# Side-chain swaps in a minibinder against FixJ

The target is the response regulator FixJ from Zetaproteobacteria.

Target sequence: MMFHVVDDSEMLREMLVDMIEIYDCNVMTFASASEYLEYVRSDAFKAPSAVLTDVHMPQMSGYEMMEQVLAIDPSIRFAILSGEPDIPARYQDKVCLFLGKPYTGDQIQNMIYIFKQCELNSASPATGEHRLCDRSMFNLPSSCSCPKDACN

Starting binder: MERRLSEEEEEALEELEEMAERLAARGGSPDARIEIIILFRQVYFEDPELSEEVIWELYKRFRR

Modelled complex:
């Protein structure tokens, strides 16, 4: 599994990388929304299992970046890392997971587990458990839903 | 070469370092590595005495 991490804080970005790598997942990192979009538009782009992005970044928010990425490849899953209590209504149908700041190590571990289950369900649909995208393990807004078929 | 730390900052940093060293002495197991990361994140969010720069410089010593 490959994750793309977008966060302008070097310390928090690298701590997240270290957590993800403990679970034997690969990570690419980006310090800004502009840097990530440049990569997405390049010939070298390879779609990740999910993008983990901060909301408040210089010049372009994580939500604005998500919209532009989804316009290029609508299949990409997003987890939003936010200090705000709710996802703005216009983005609620585009976000797979929402992690409030300050997020904990347990929340990151559970997020990785959920995306692993989404990939396993896509690889083995015979289980019929596409609705296993259960958000009870996270402090998610009650109106948040997974927009990708792996949850349905 | 860094700015001088206050006595309070030095005490908090020594405590953080001591706790991290105890966790690191358990070897490089995945559980120990997670506990170290959780410790540094908790200090970052909960301890007003230490700046992000000071925490980051210490964390880099335990990143293996």
């Amino acid at each position: 599994m490959m994750f793309h991490v977008v966060d302008d804080s070097e310390m928090l970005r690298e701590m997240l990388v270290d957590m993800i790598e403990i679970y034997d997942c690969n990570v690419m990192t980006f310090a800004s929304a502009s840097e990530y979009l440049e990569y997405v538009r390049s010939d070298a782009f390879k779609a990740p299992s999910a993008v983990l992005t901060d909301v408040h970044m210089p010049q372009m928010s994580g939500y604005e970046m998500m919209e532009q990425v989804l316009a290029i490849d609508p299949s990409i899953r997003f987890a939003i890392l936010s200090g705000e209590p709710d996802i703005p209504a216009r983005y609620q149908d585009k976000v797979c997971l929402f992690l409030g700041k300050p997020y904990t190590g347990d929340q990151i571990q559970n997020m990785i587990y959920i995306f692993k289950q989404c990939e396993l369900n896509s690889a083995s649909p015979a289980t019929g458990e596409h609705r296993l995208c259960d958000r009870s393990m996270f402090n998610l807004p009650s109106s948040c839903s997974c927009p990708k078929d792996a949850c349905n | 070469m860094e700015r001088r730390l206050s006595e309070e900052e030095e005490e908090a940093l020594e405590e953080l370092e001591e706790m991290a060293e105890r966790l690191a002495a358990r070897g490089g197991s995945p559980d120990a590595r997670i506990e170290i990361i959780i410790l540094f994140r908790q200090v970052y969010f909960e301890d007003p005495e230490l700046s992000e720069e000071v925490i980051w410089e210490l964390y880099k010593r335990f990143r293996r």

All structures and outcomes here are computed predictions, and none comes from a binding experiment.

## R33E + Y44V + Y59H

In the starting binder, Arg33 lies against the target's Ile22, Tyr44 covers its Met11 and Leu12, and Tyr59 touches its Met15 while hydrogen-bonding to its Asp18. Swapping all three scores far below the start. No reliable bound arrangement emerges, plausibly because two large rings give way to smaller side chains.

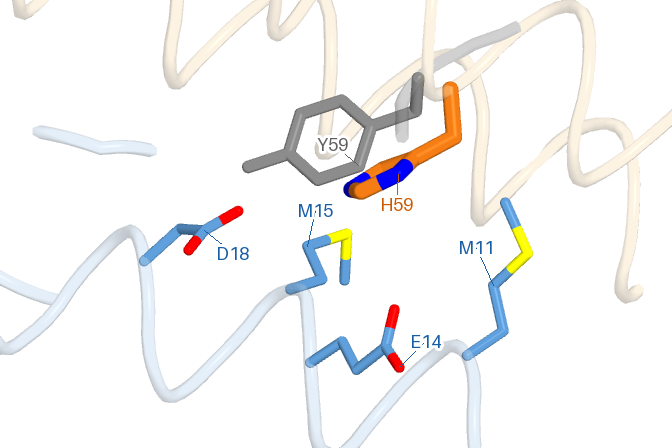
Y59H, with the old side chain in gray, the new one in orange, and target residues Met11, Glu14, Met15 and Asp18 in blue. Here and below, any dashes link polar atoms that lie close in one sampled model; the description keeps to bonds found in a majority of the models.

## I37L + R41M + Y44F

Along the binder's second helix, Ile37 meets target Met15, Asp18 and Met19, Arg41 meets target Met15 and Tyr103, and Tyr44 meets target Met11 and Leu12. Predicted binding is reduced. All those contacts survive, and Met41 adds target Met19, so the contacts do not explain the loss.

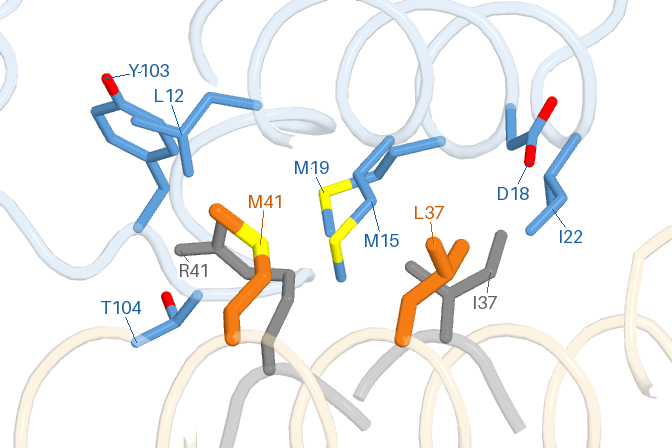
R41M and I37L beside target Met15, Asp18, Met19 and Tyr103.

## I38M

Binder Ile38, also on the second helix, only grazes Gly105 of the target. Methionine here is predicted to strengthen binding, and this candidate becomes the best design so far. Met38 rests on Thr104 in a target loop, suggesting that the longer, flexible chain reaches surface that branched isoleucine cannot.

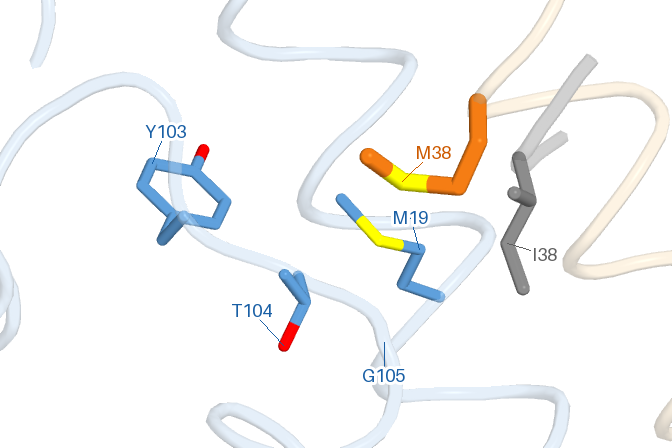
I38M near target Met19, Tyr103, Thr104 and Gly105.

## I34E

Binder Ile34 sits on a hydrophobic patch formed by target Met19, Ile22 and Tyr23. With glutamate there, the candidate is inferior by the score. Glu34 keeps target Met19 and hydrogen-bonds to target Tyr23 and the Gly105 backbone, but leaves Ile22. In this setting, the new bonds may not repay the cost of stripping water from a carboxylate.

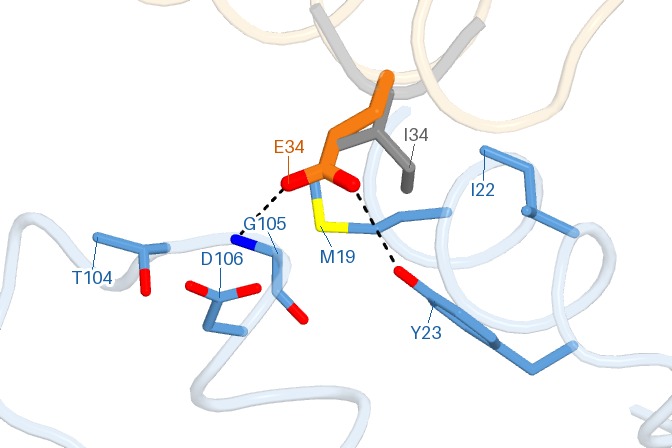
I34E among target Met19, Ile22, Tyr23 and Gly105.

## R33I + F40L + Y44V

These swaps replace binder Arg33 on target Ile22, Phe40 on target Met15, and Tyr44 on target Met11 and Leu12. Together they are predicted to be strongly deleterious. The binder can no longer be placed with confidence, and losing two aromatic rings from the hydrophobic face is a likely cause.

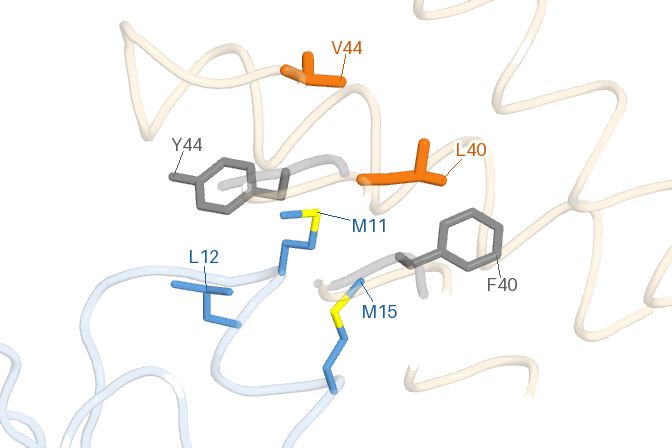
Y44V and F40L, laid onto the earlier design's pose, with target Met11, Leu12 and Met15.

## F40L

Here only binder Phe40 changes, giving up the ring that leans on target Met15. Predicted binding is sharply reduced. This swap alone leaves the docking uncertain. Aromatic rings pair well with methionine sulfur, and leucine may be a poor substitute in this design, though the ring could also brace the binder's own helices.

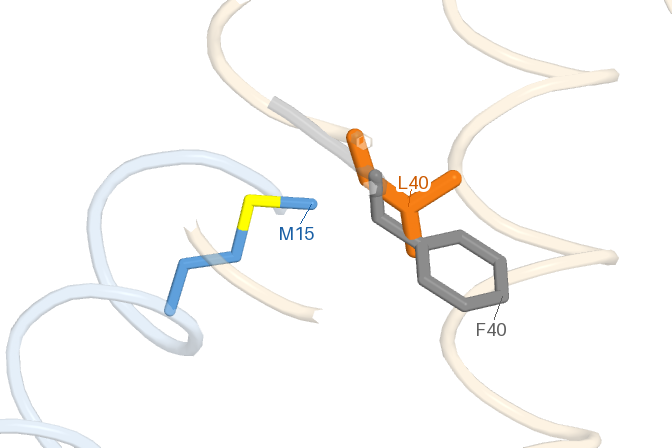
F40L next to target Met15.

## R4N + R41L

Binder Arg4 lies in a loop with no lasting target contact, while Arg41 touches target Met15 and Tyr103 and hydrogen-bonds to the latter. The pair scores above the best design so far, and both swaps join Met38. Leu41 keeps target Met15, and binder Phe45 gains target Pro102. A compact, uncharged side chain may suit this nonpolar spot, although neither swap is tested alone.

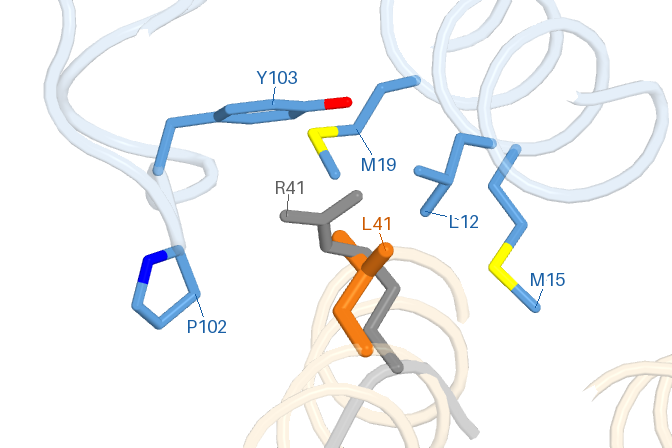
R41L with target Leu12, Met15, Pro102 and Tyr103.

## P30E + I34D + I55L

Binder Pro30 brushes target Ile22, Ile34 covers target Met19, Ile22 and Tyr23, and Ile55, on the third helix, meets target Met11. The combination is predicted to weaken binding greatly. Glu30 reaches target Ile22, Leu55 retains target Met11, and some contacts form elsewhere, but Asp34 only skims the surface. A short, charged side chain left beside the hydrophobic patch probably outweighs the gains.

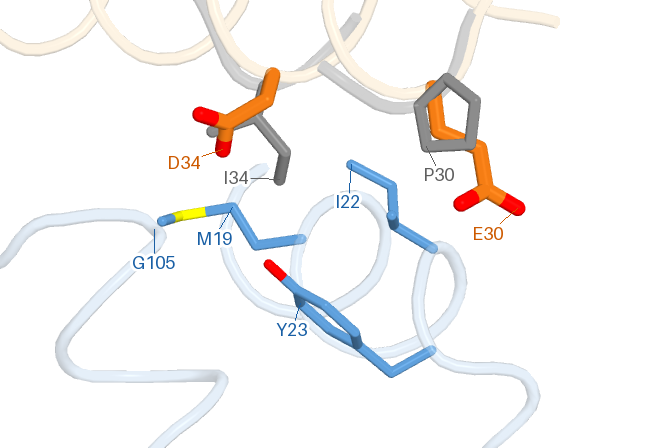
I34D and P30E near target Met19, Ile22, Tyr23 and Gly105.

## R64K

Arg64, the binder's last residue, has no persistent partner on the target. With lysine, predicted binding is essentially unchanged, and the swap is not kept. Lys64 finds no partner either, as expected for a similar charge on a free end.

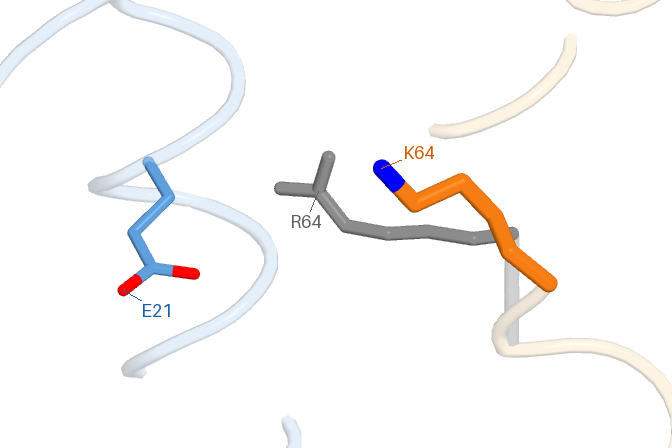
R64K with target Glu21.

## I34L + F40L + Y59F

Binder Ile34 rests on target Met19, Ile22 and Tyr23, while Phe40 and Tyr59 share target Met15, with Tyr59 also bonded to target Asp18. This candidate scores below the best design so far. Leu34 trades target Tyr23 for Gly105, and Phe59 lies along target Glu14, Met15 and Asp18 without the hydrogen bond; either loss could matter. Leu40 still reaches target Met15, so leucine there does not always prevent docking.

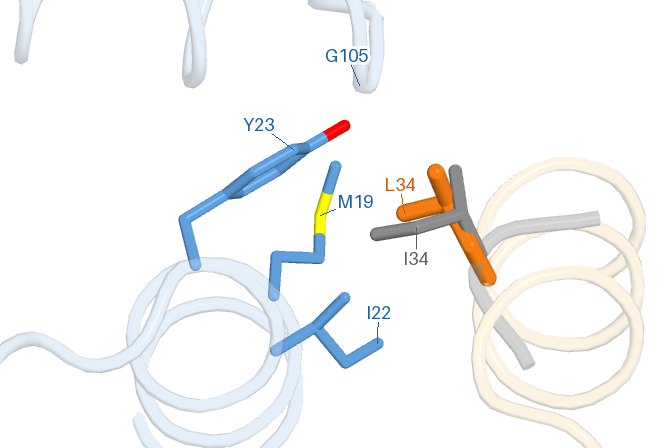
I34L beside target Met19, Ile22, Tyr23 and Gly105.

## I34E, with Asn4 and Leu41 present

Glutamate again replaces binder Ile34 on target Met19, Ile22 and Tyr23. This time the swap is predicted to be neutral, and it is not retained. Glu34 touches target Met19 and Gly105 and hydrogen-bonds to Tyr23, but approaches the like charge of target Asp106. Binder Leu41 gains target Tyr103 as Phe40 slips off target Met15. These shifts may cancel, and the cost of glutamate seems to depend on the surrounding sequence.

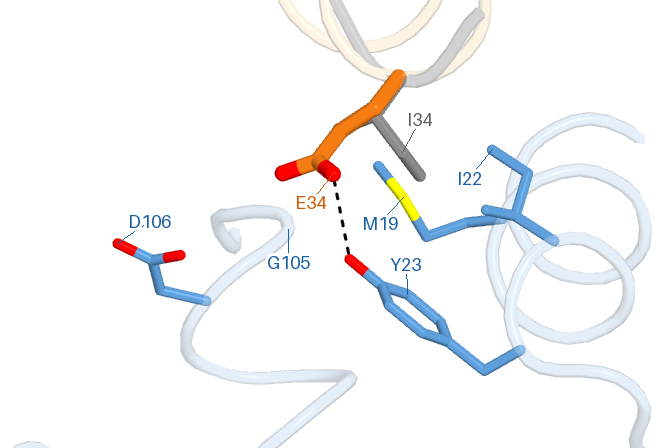
I34E with target Met19, Tyr23, Gly105 and Asp106.

## I37V

Binder Ile37, currently against target Asp18 and Met19, is shortened by one carbon. The candidate scores about level with the best design so far, so isoleucine stays. Val37 contacts target Met15 and Met19, and binder Leu41 also reaches that Met19, perhaps making up for the missing bulk.

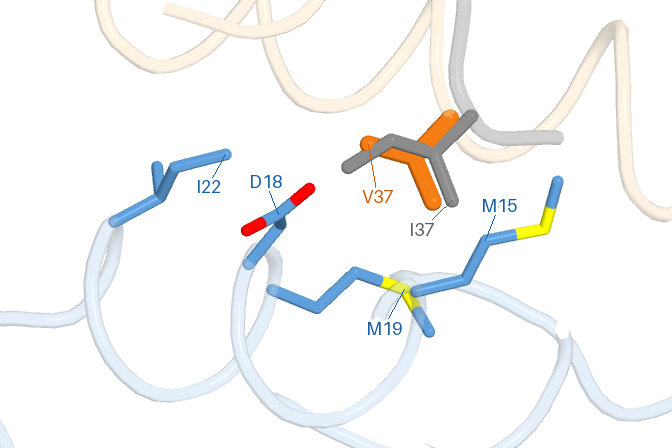
I37V among target Met15, Asp18, Met19 and Ile22.

## I34E + F45Y + R64M

Binder Ile34 covers target Met19, Ile22 and Tyr23, Phe45 meets target Leu12, Lys101 and Pro102, and Arg64 has no stable contact. The candidate is superior by the score, and all three swaps are carried forward.

Glu34 again bonds to target Tyr23, with the same shifts at binder Leu41 and Phe40. Tyr45 keeps target Lys101 and Pro102 but leaves Leu12, and Met64 stays free. Since I34E alone was neutral in this background, the gain probably involves the other swaps. Tyrosine's more polar ring may suit the target loop, but its effect is not isolated.

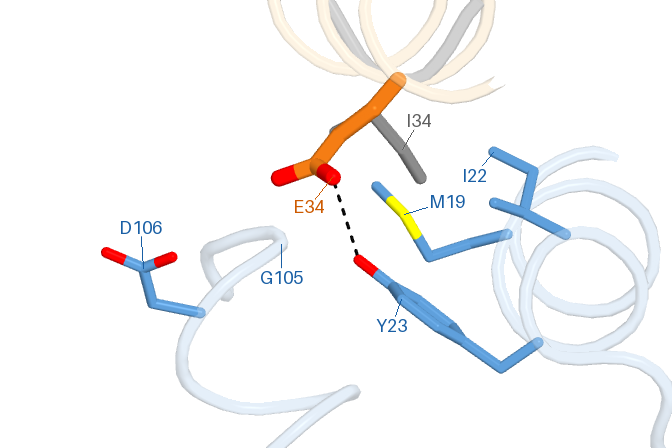
I34E near target Met19, Ile22, Tyr23, Gly105 and Asp106.

## I37D + L41F + Y59H

Binder Ile37, Leu41 and Tyr59 all converge on target Met15, and Ile37 and Tyr59 also engage target Asp18. Changing them together is predicted to be highly deleterious. The prediction yields no trustworthy complex. Asp37 would put a negative charge beside the target's methionines and its Asp18, which is a plausible contributor.

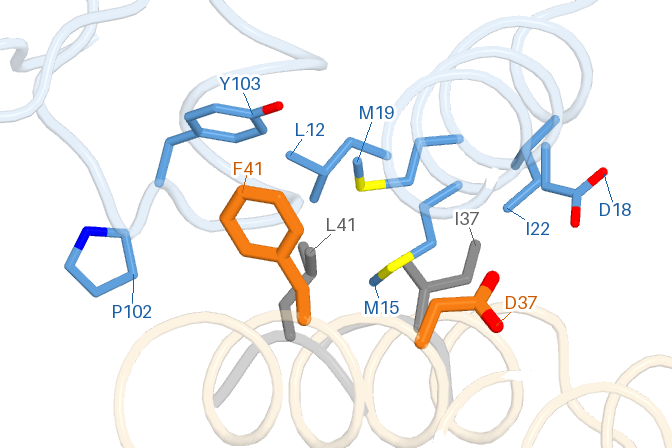
L41F and I37D with target Met15, Asp18, Met19 and Tyr103.

## R33M + E34D + Y45V

Binder Arg33 lies on target Ile22, Glu34 spans target Met19, Tyr23 and Gly105, and Tyr45 covers target Lys101 and Pro102. The result scores far below the best design so far. Met33 preserves its contact, but Asp34 keeps only the bond to target Tyr23, and Val45 only target Pro102. Shorter side chains seem to loosen both ends of the helix's footprint.

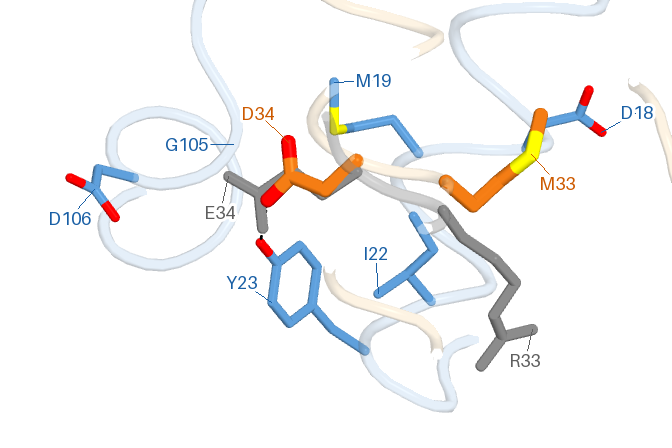
E34D and R33M beside target Met19, Ile22, Tyr23 and Gly105.

## L41F

Binder Leu41 sits against target Met15 and Tyr103. Phenylalanine in its place is predicted to weaken binding. The ring keeps both partners and adds target Leu12, while binder Phe40 regains target Met15. The contacts alone do not account for the drop, though the rigid ring may crowd the site.

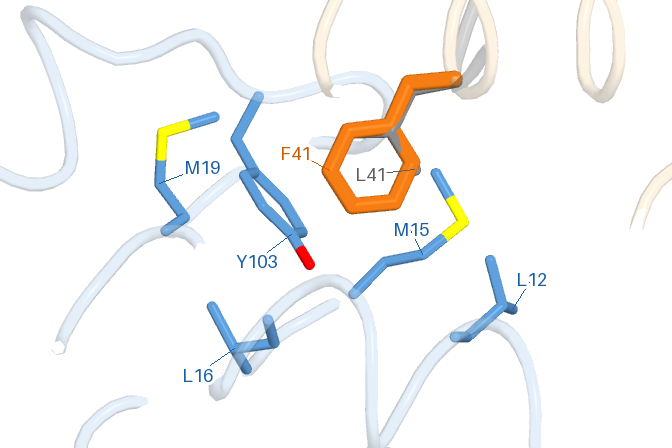
L41F among target Leu12, Met15, Leu16, Met19 and Tyr103.

## I37F + L41R + E52R

Binder Ile37 and Leu41 flank target Met15, while Glu52 hydrogen-bonds to target Ser9 and touches target Met11. After these swaps, predicted binding is greatly reduced, and no convincing binding mode remains. Arginine at 41 allowed docking earlier, so suspicion falls more on the bulk at 37 or the charge reversal at 52.

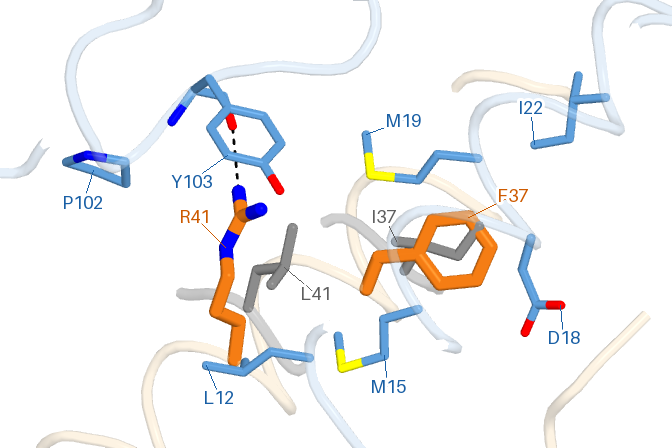
I37F and L41R near target Met15, Asp18, Met19 and Tyr103.

## I37V + F40L + R63N

Binder Ile37 touches target Met15, Asp18 and Met19, Phe40 now just grazes that Met15, and Arg63 forms salt bridges with target Glu14 and Asp18. This candidate is far inferior by the score. Val37 and Leu40 both meet target Met15, but Asn63 loses the bridges, and binder Arg33 leaves target Ile22 to pair with Asp18. Because I37V was neutral earlier, the lost bridges and the lost ring are the likelier causes.

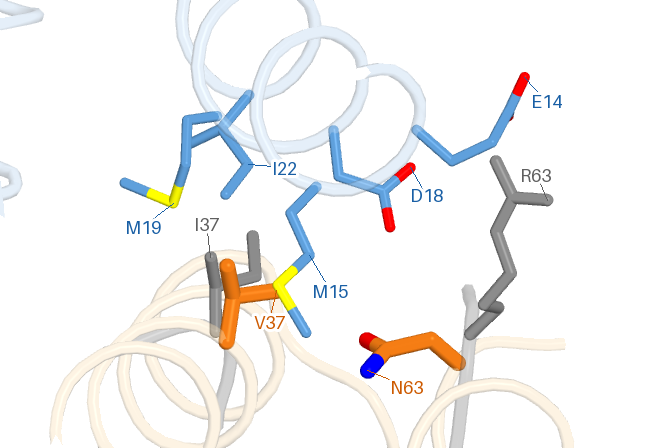
I37V and R63N with target Glu14, Met15, Asp18 and Met19.

## M38T + E52V + Y59L

Binder Met38 lies across target Met19, Tyr103 and Thr104, while Glu52 and Tyr59 hydrogen-bond to target Ser9 and Asp18, respectively. The three swaps are predicted to weaken binding severely. The binder's position becomes uncertain, perhaps because threonine lacks methionine's reach and neither the valine nor the leucine side chain can form those bonds.

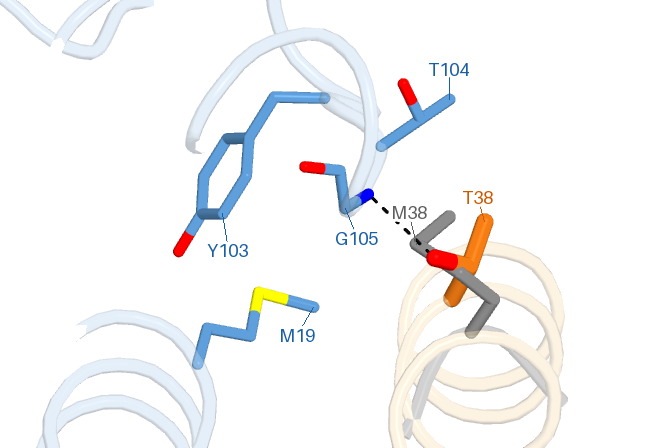
M38T beside target Met19, Tyr103, Thr104 and Gly105.

## R4N + I34E + I38M + R41L + F45Y + R64M

The best design overall carries these six swaps. It scores far above the start, and its interface is predicted with confidence.

Final binder: MERNLSEEEEEALEELEEMAERLAARGGSPDAREEIIMLFLQVYYEDPELSEEVIWELYKRFRM

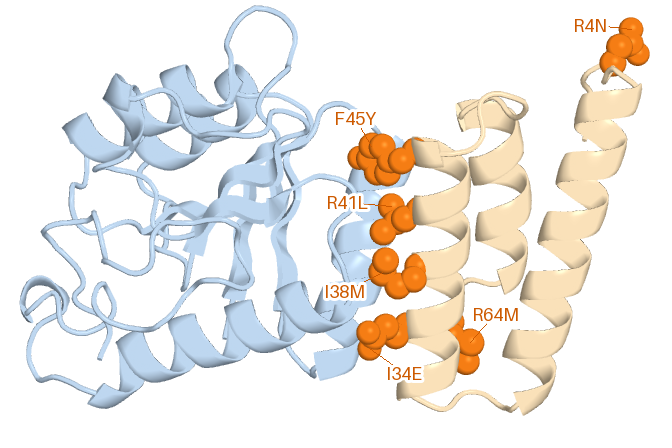
The whole final complex, with the target in pale blue, the binder in pale orange, and side chains that differ from the start as orange spheres.

## What this target wants from a binder

The predictions favor nonpolar cover over the target's Met11, Leu12, Met15 and Met19. On the binder's second helix, that means isoleucine or valine at 37, a long methionine at 38 reaching toward target Thr104, and leucine rather than phenylalanine at 41. Aromatic residues are favored at 40, 44 and 45, although only Phe40 is tested alone. At the edge, binder Arg33 rests on target Ile22, and position 34 takes isoleucine or, depending on the background, a glutamate bonded to target Tyr23.

On the third helix, binder Ile55 and Trp56 cover target Met11. The favored designs also keep a polar rim, with binder Glu52 bonded to target Ser9, Tyr59 to target Asp18, and Arg63 paired with target Glu14 and Asp18. The evidence for these comes from combined swaps.

The predictions disfavor leucine at binder position 40, along with combinations that put aspartate at 34 or 37, shrink the interface tyrosines, or remove the rim's hydrogen bonds and salt bridges.